Interviewer: The target is Mu-like prophage FluMu G protein 2 from Haemophilus influenzae: MIEIEINNAQEITSALERLAQATAHRAPLMRSIAGTMESAVAQNFEVGGRPAWKKLKIRQGTPLVDTENLMASITSEYNNNEAIVGTNEPYAAIHQFGGKAGRGRKVAIPARPFLILTPQDEADILEDIQDYFQLLIK

The starting design is an 89-residue minibinder: QNLGYLINVYPVDSEDGELELEEEEEEFEFEAEDGASPLRYMITPDDENLDRIQFRLFARRYGLSERQAERYERLFRRRVRRERRRARR

A model of the two together, with the target as the first chain:
């Protein structure tokens, strides 16, 4: 009994040290989360918003000005501590939040959010976390 | 199980000011200045909660008693903090 407990404790401690190292060095988890966020953005552009963006009633055109350029500008990055998804396109904020544009800000533009997570996207991120945890414990 | 409390999502570079959201009746214009307005969202894990859940799964895997789990969790948290400091160097 004592020898079994001692051997088990040494094995547990060794596994715990490996777990702590893997927990601190979690770039693979953050990479998965970044990928899920990029996919969520791409799906918003593909289906015209989730929930659906306001439909243009006059002169039917693309939902966002040069939507393909904005979608192509989406990038992500990650490290052990964070995942970041976004774009440097100068028109991104007004597409995301809507507002007034043009000289003197006279043109009203409806919000067409693309950088947004649905409940399904949140569930996908939680699944990324669960999958990562299970790999660390196996 | 709902793990939504395990991450935080918030904008990093939300810059509404560059596009000034006030109604005016004039030409459409965007400003692509040196201060261009990038839009970025960041997800940061809640380390305290994630570490707790990670350890709870470990404790279940190794069949730790409640007393063992309390002892090993303190060791785990100390080791994780040390590894995180090393990762920043």
């Amino acid at each position: 009994m004592i020898e079994i407990e001692i051997n088990n404790a040494q094995e547990i401690t060794s596994a715990l040290e490996r777990l702590a190292q893997a927990t601190a060095h979690r770039a693979p988890l953050m990479r998965s989360i970044a990928g899920t966020m990029e996919s969520a953005v791409a799906q918003n552009f593909e289906v015209g918003g989730r929930p659906a963006w306001k439909k243009l009633k006059i002169r039917q055109g693309t939902p966002l000005v040069d939507t393909e350029n904005l979608m192509a500008s989406i990038t992500s990055e990650y490290n052990n501590n964070e995942a970041i998804v976004g774009t440097n396109e100068p028109y991104a904020a007004i597409h995301q939040f809507g507002g007034k544009a043009g000289r003197g800000r006279k043109v009203a533009i409806p919000a067409r959010p693309f950088l947004i997570l649905t409940p399904q996207d949140e569930a996908d991120i939680l699944e990324d976390i669960q999958d990562y945890f299970q790999l660390l414990i196996k | 199980q709902n793990l939504g409390y395990l991450i935080n999502v918030y904008p990093v570079d939300s810059e509404d000011g560059e596009l000034e959201l006030e109604e005016e009746e004039e030409e459409f214009e965007f400003e692509a200045e040196d201060g261009a307005s990038p839009l970025r969202y960041m997800i940061t894990p809640d380390d305290e909660n994630l570490d707790r859940i990670q350890f709870r799964l470990f404790a279940r895997r190794y069949g730790l008693s409640e007393r063992q789990a309390e002892r090993y969790e303190r060791l785990f948290r100390r080791r994780v903090r040390r590894e995180r400091r090393r990762a920043r160097r």

Where do they meet?

Designer: All the structures and outcomes here are computed rather than measured, and real binding may differ. The binder's third strand pairs with the target strand at A83, V85 and T87. Its two helices cover a largely hydrophobic target surface that includes I12, L16, L19 and F133, with salt bridges to target E17 and R26.

Interviewer: With the start as the baseline, how does E25→D + E31→Y + R79→N fare?

Designer: The calculation has no real preference, so the baseline stays. N79 gives up the salt bridge to target E17, D25 loses target K106, and Y31 only grazes target P90 and Y91. The bridge appears dispensable in this combination.

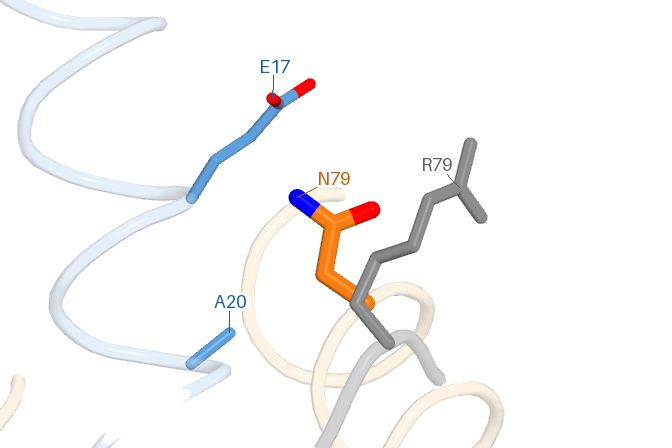
R79→N beside target E17 and A20, with the old side chain gray, the new one orange and target residues blue. The close-ups each come from a single predicted structure, whose polar contacts are dashed; the discussion ignores those that don't recur across predictions.

Interviewer: What about Y41→T?

Designer: It is strongly disfavored. Threonine keeps the backbone hydrogen bond to target V85 and still touches target L115, but the binder shifts. I infer that strand pairing alone is insufficient, and that a small, polar side chain fills this hydrophobic spot poorly.

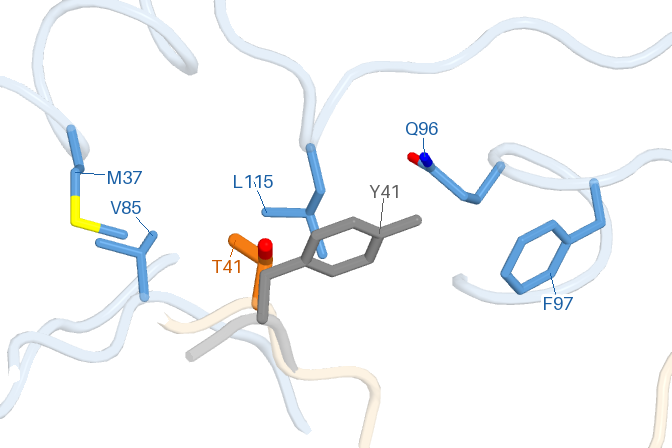
Y41→T among target M37, V85, Q96, F97 and L115.

Interviewer: And Q54→M + V80→A?

Designer: The calculation favors this candidate, which becomes the baseline. M54 keeps glutamine's contacts with target L19 and F133 and adds T23, I129 and Y132 as the pose adjusts. A80 retains target A20 but releases T23. Flexible, nonpolar methionine plausibly suits this greasy patch better than an amide, though the two swaps cannot be separated.

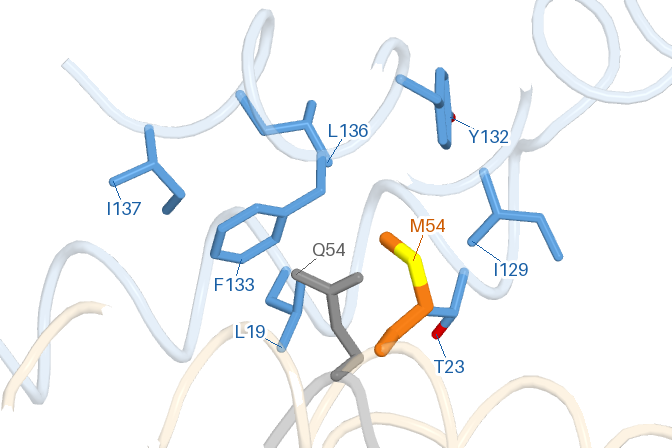
Q54→M with target L19, T23, I129, Y132 and F133.

Interviewer: How does E27→W + L39→F + R40→Y compare?

Designer: It comes out about even and is not kept. W27 reaches a target patch including L64, I94 and I109. F39 holds the backbone bond to target T87 while adding A93 and F114, and Y40 rests on target I84 as arginine does. Meanwhile the pose moves and binder Y62 loses target E11 and I12, which may offset the gains.

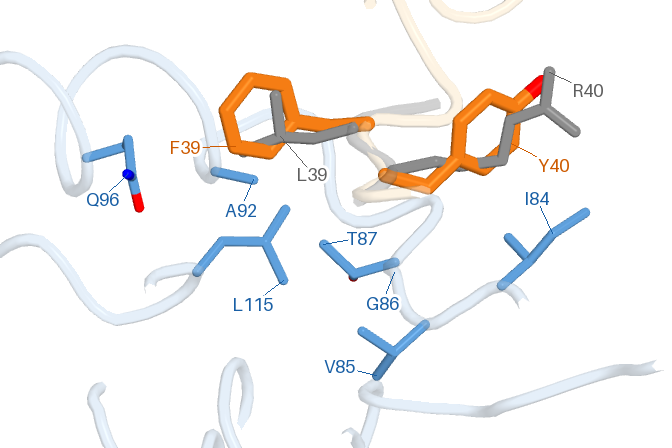
L39→F + R40→Y near target I84, T87, A92, Q96 and L115.

Interviewer: What happens with I7→F + D51→N + M54→Y?

Designer: That candidate is disfavored. F7 finds target I33, I125 and I129, and N51 remains at the fringe. However, Y54 loses target L19, I129 and Y132, and binder L50 leaves target R26 and L29. Poorer seating of the first helix could be responsible, but no single swap can be blamed.

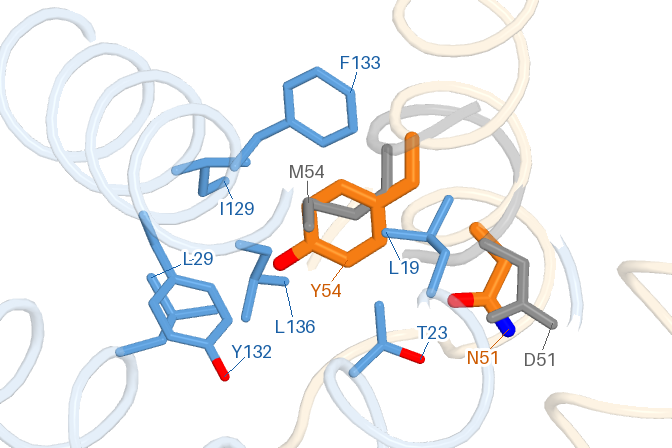
M54→Y + D51→N with target L19, T23, I129, Y132 and F133.

Interviewer: And P11→L + V12→I + P38→M?

Designer: The result is essentially unchanged. L11 just brushes target I125 and I129, binder position 12 still has no stable partner, and M38 touches target N88 more lightly than proline does. Added hydrophobic bulk seems to offer little when it hardly reaches the target.

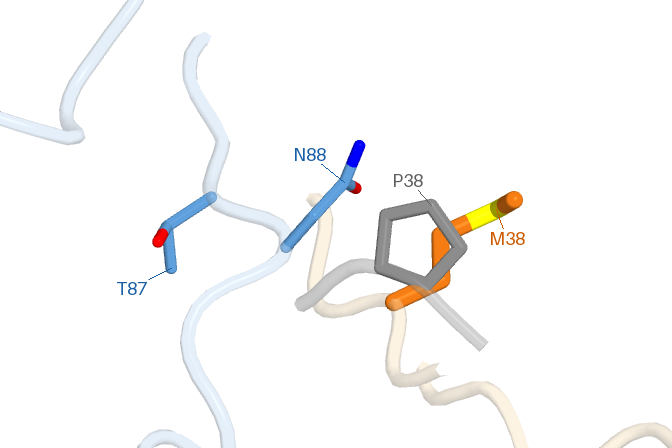
P38→M next to target T87 and N88.

Interviewer: What does I7→L do alone?

Designer: It is neither favored nor disfavored. In a shifted pose, leucine lies against target I33 and I129, whereas isoleucine only skims target I94. Binder L39 and L50 lose contacts, so this looks like a trade.

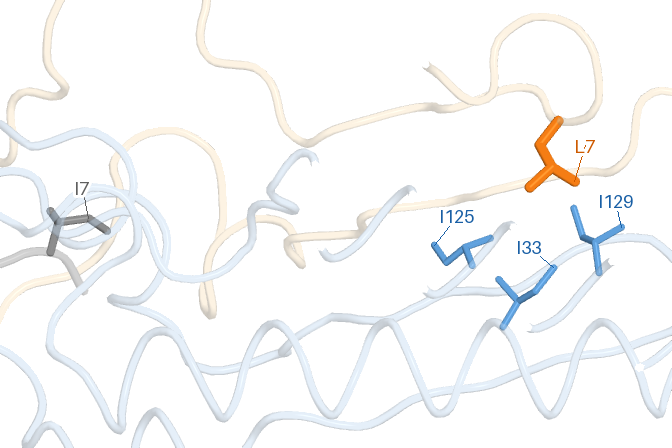
I7→L near target I33, I125 and I129, with the old binder overlaid on the new pose.

Interviewer: How about E23→Q + L39→D + R79→H?

Designer: The calculation rates it level with the baseline. D39 loses the backbone bond to target T87 and keeps only F97 as a partner. H79 drops the bridge to target E17, and Q23 scarcely reaches target R105. New contacts from binder L6, I7 and V12 might compensate, but the tolerance is not clearly explained.

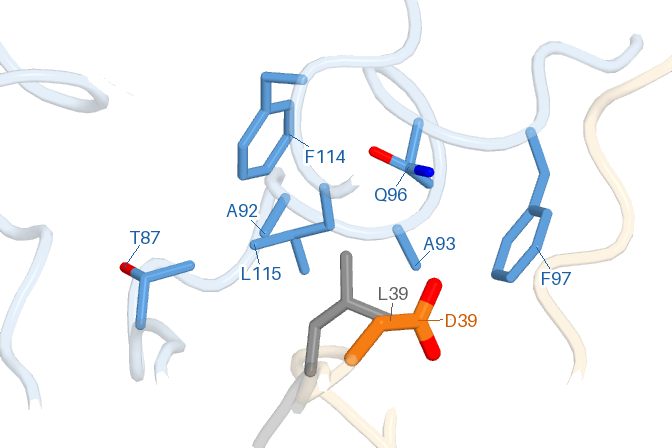
L39→D among target T87, A92, Q96, F97 and L115.

Interviewer: Where does Y41→L + P45→L + L50→F land?

Designer: It is slightly favored and becomes the baseline. L41 preserves tyrosine's contacts and adds packing against target M37 and V85. L45 gains backbone hydrogen bonds to target R26 and N81; unlike proline, leucine has a backbone NH, which may help extend the strand pairing. F50 adds target T23 and Y132 to R26 and L29. The small gain belongs to the group.

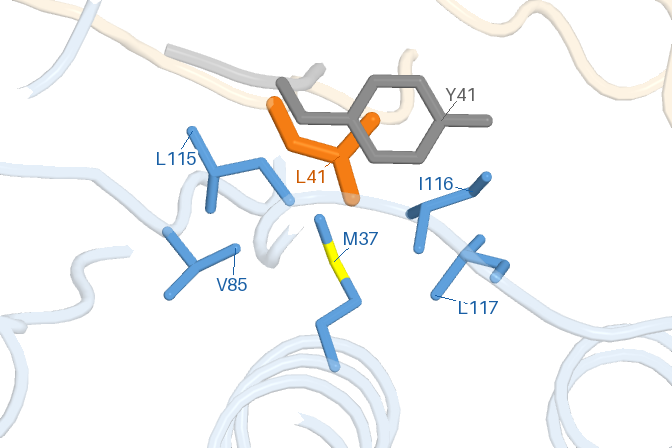
Y41→L with target M37, V85, L115 and L117.

Interviewer: From there, what of Y62→F + F76→Y + A87→R?

Designer: It makes no appreciable difference. F62 meets target E11, I12 and A15 just as tyrosine does, suggesting the hydroxyl matters little. Y76 keeps target L16, L19 and A20 but loses T23, while R87 gains a hydrogen bond to target H25.

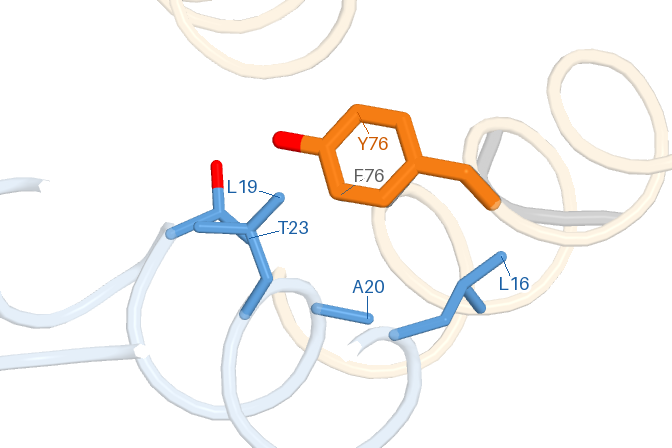
F76→Y beside target L16, L19, A20 and T23.

Interviewer: And F58→W + R79→V?

Designer: The calculation disfavors the pair. W58 loses target I12, V79 trades the salt bridge for simple contact with target E17 and A20, and the binder moves. Since other candidates lose that bridge without penalty, I suspect the bulkier ring, although it is not isolated here.

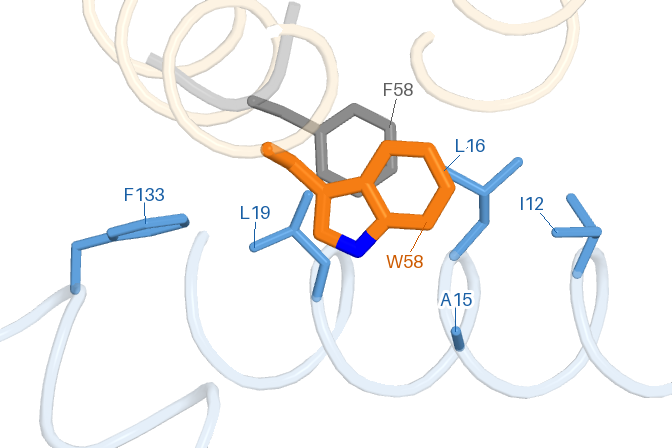
F58→W among target I12, A15, L16, L19 and F133.

Interviewer: What comes of G35→F + M54→Y?

Designer: It roughly ties with the baseline. F35 reaches target Y91, I94 and A101, where glycine has no steady contact. Y54 keeps target L19 and F133, adds L29, I129, Y132 and L136, and hydrogen-bonds to the I129 backbone. Tyrosine can evidently fit in this setting, yet the extra contacts bring no net benefit.

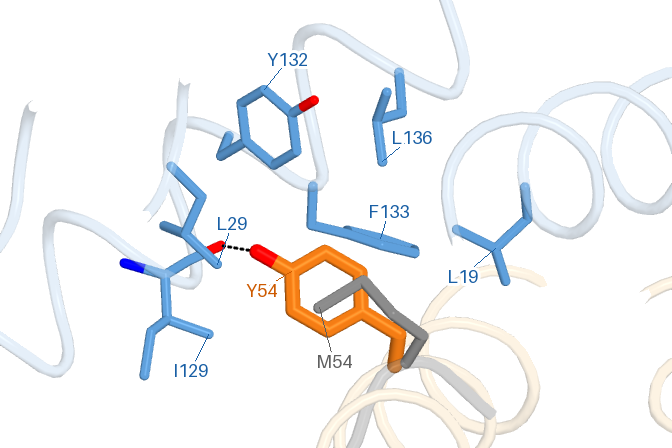
M54→Y with target L19, L29, I129, Y132, F133 and L136.

Interviewer: And the single swap F55→Y?

Designer: The calculation is indifferent to it. Either ring leans on target L16, and the added hydroxyl finds no hydrogen-bond partner on the target. Phenylalanine stays.

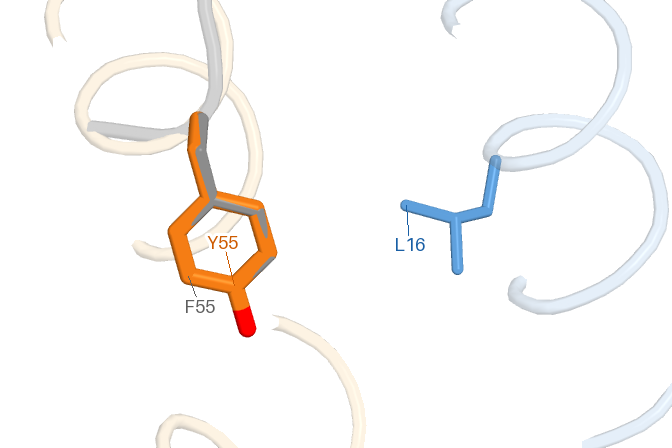
F55→Y beside target L16.

Interviewer: How does F58→W + F76→G + R79→Y do?

Designer: It is disfavored. W58 retains all of phenylalanine's partners this time, but G76 gives up the ring that covers target L16, L19, A20 and T23. Y79 touches target T13, L16 and E17 without a salt bridge. Glycine may leave a gap and loosen the helix, though tryptophan could also contribute.

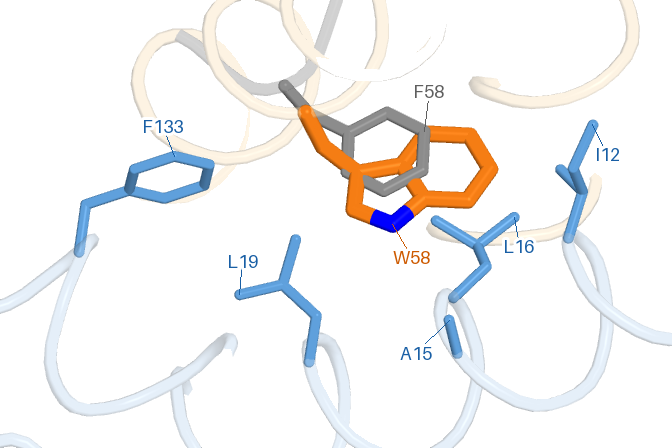
F58→W with target I12, A15, L16, L19 and F133.

Interviewer: What about D47→E?

Designer: The outcome is about the same. The longer glutamate preserves the salt bridge to target R26 and also lies against that residue, while binder L45 loses its backbone bond to it. Either acid appears to serve.

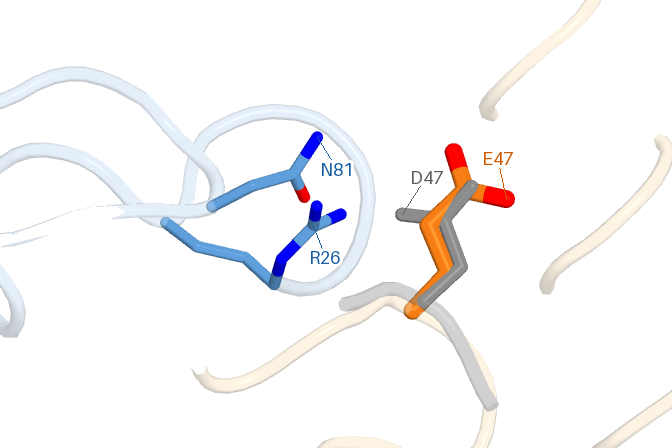
D47→E near target R26 and N81.

Interviewer: And L45→Y?

Designer: This swap is disfavored by the calculation. Tyrosine keeps the backbone bonds and the contact with target M30, even adding target I129, so its own contacts don't explain the result. Binder L41, L57 and Y62 lose contacts elsewhere, perhaps because the large, polar-tipped ring is awkward to accommodate.

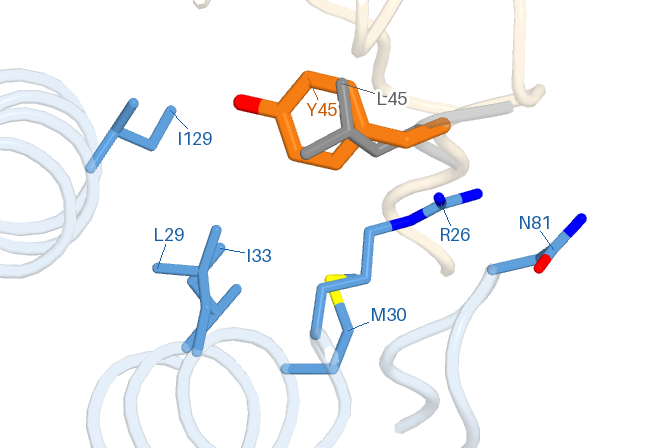
L45→Y among target R26, M30, I33, N81 and I129.

Interviewer: How does E23→F compare?

Designer: It is favored and becomes the baseline. Glutamate has no lasting target contact, whereas phenylalanine settles against target E122 and I125, even as binder I43 lets go of I125. This swap stands alone, so it earns the credit. The ring probably covers nonpolar surface, and removing a negative charge near target E122 may also help.

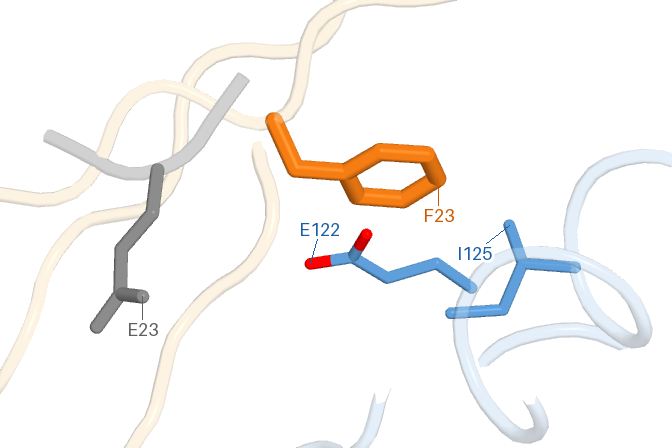
E23→F beside target E122 and I125, with the old binder overlaid on the new pose.

Interviewer: What does A87→E bring?

Designer: No clear change, so alanine stays. Glutamate turns a glancing contact with target H25 into a hydrogen bond. Near the end of the binder's helix, that bond may do little more than replace one with water.

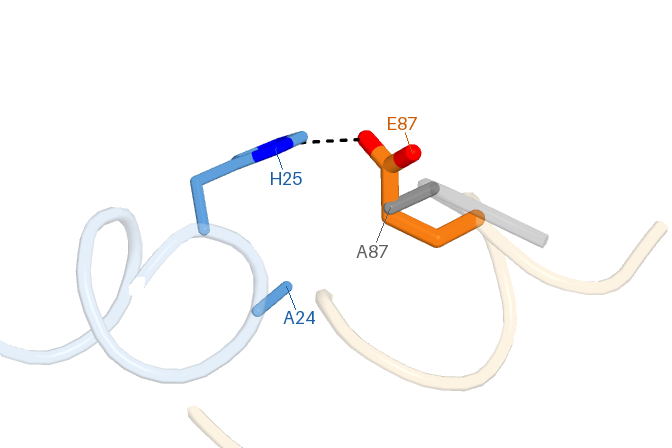
A87→E next to target A24 and H25.

Interviewer: And L45→F + R84→L?

Designer: Neither it nor the baseline is preferred. F45 adds target I33 and I129 but loses the backbone bond to target N81, which binder T44 now engages. L84 sits more firmly on target A24 than arginine does, while binder M54 loses target L19 and F133. The gains and losses may cancel.

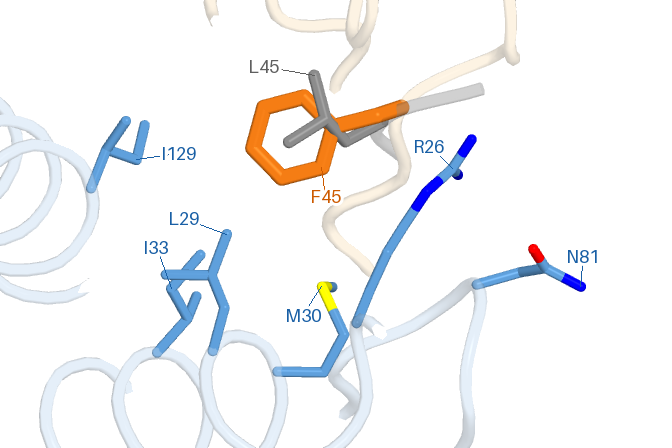
L45→F with target R26, M30, I33, N81 and I129.

Interviewer: Which design is best overall?

Designer: The one carrying E23→F + Y41→L + P45→L + L50→F + Q54→M + V80→A. It is strongly favored over the start, and its interface is predicted with confidence.

Its sequence is: QNLGYLINVYPVDSEDGELELEFEEEEFEFEAEDGASPLRLMITLDDENFDRIMFRLFARRYGLSERQAERYERLFRRRARRERRRARR

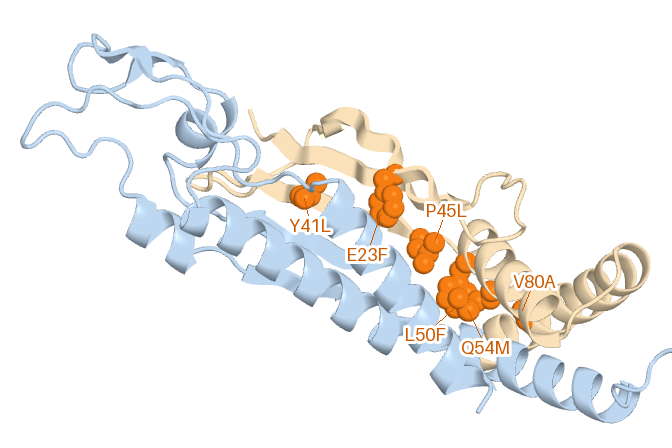
The final complex, with the target pale blue, the binder pale orange and side chains that differ from the start as orange spheres.

Interviewer: What does this target want from a binder?

Designer: The predictions favor a paired strand backed by hydrophobic side chains. Binder positions 39, 41, 43 and 45 make backbone bonds to target T87, V85, A83 and N81. Leucine suits 41 and 45, with isoleucine at 43, while 39 is more forgiving. On the second strand, phenylalanine at 23 is preferred to glutamate, against target E122 and I125.

In the helices, the favored design sets F50, M54, F58 and F76 against the target surface around L16, L19, L29 and F133, though the evidence for each comes from combined swaps. Either acid at binder 47 pairs with target R26. The bridge to target E17 appears optional, and hydrogen bonds to target H25 add no evident benefit.

The predictions argue against threonine at binder 41 and tyrosine at 45 and, less certainly, against tryptophan at 58 and glycine at 76. They favor nonpolar side chains that fit while leaving the rest of the interface seated, since extra contacts alone often change nothing.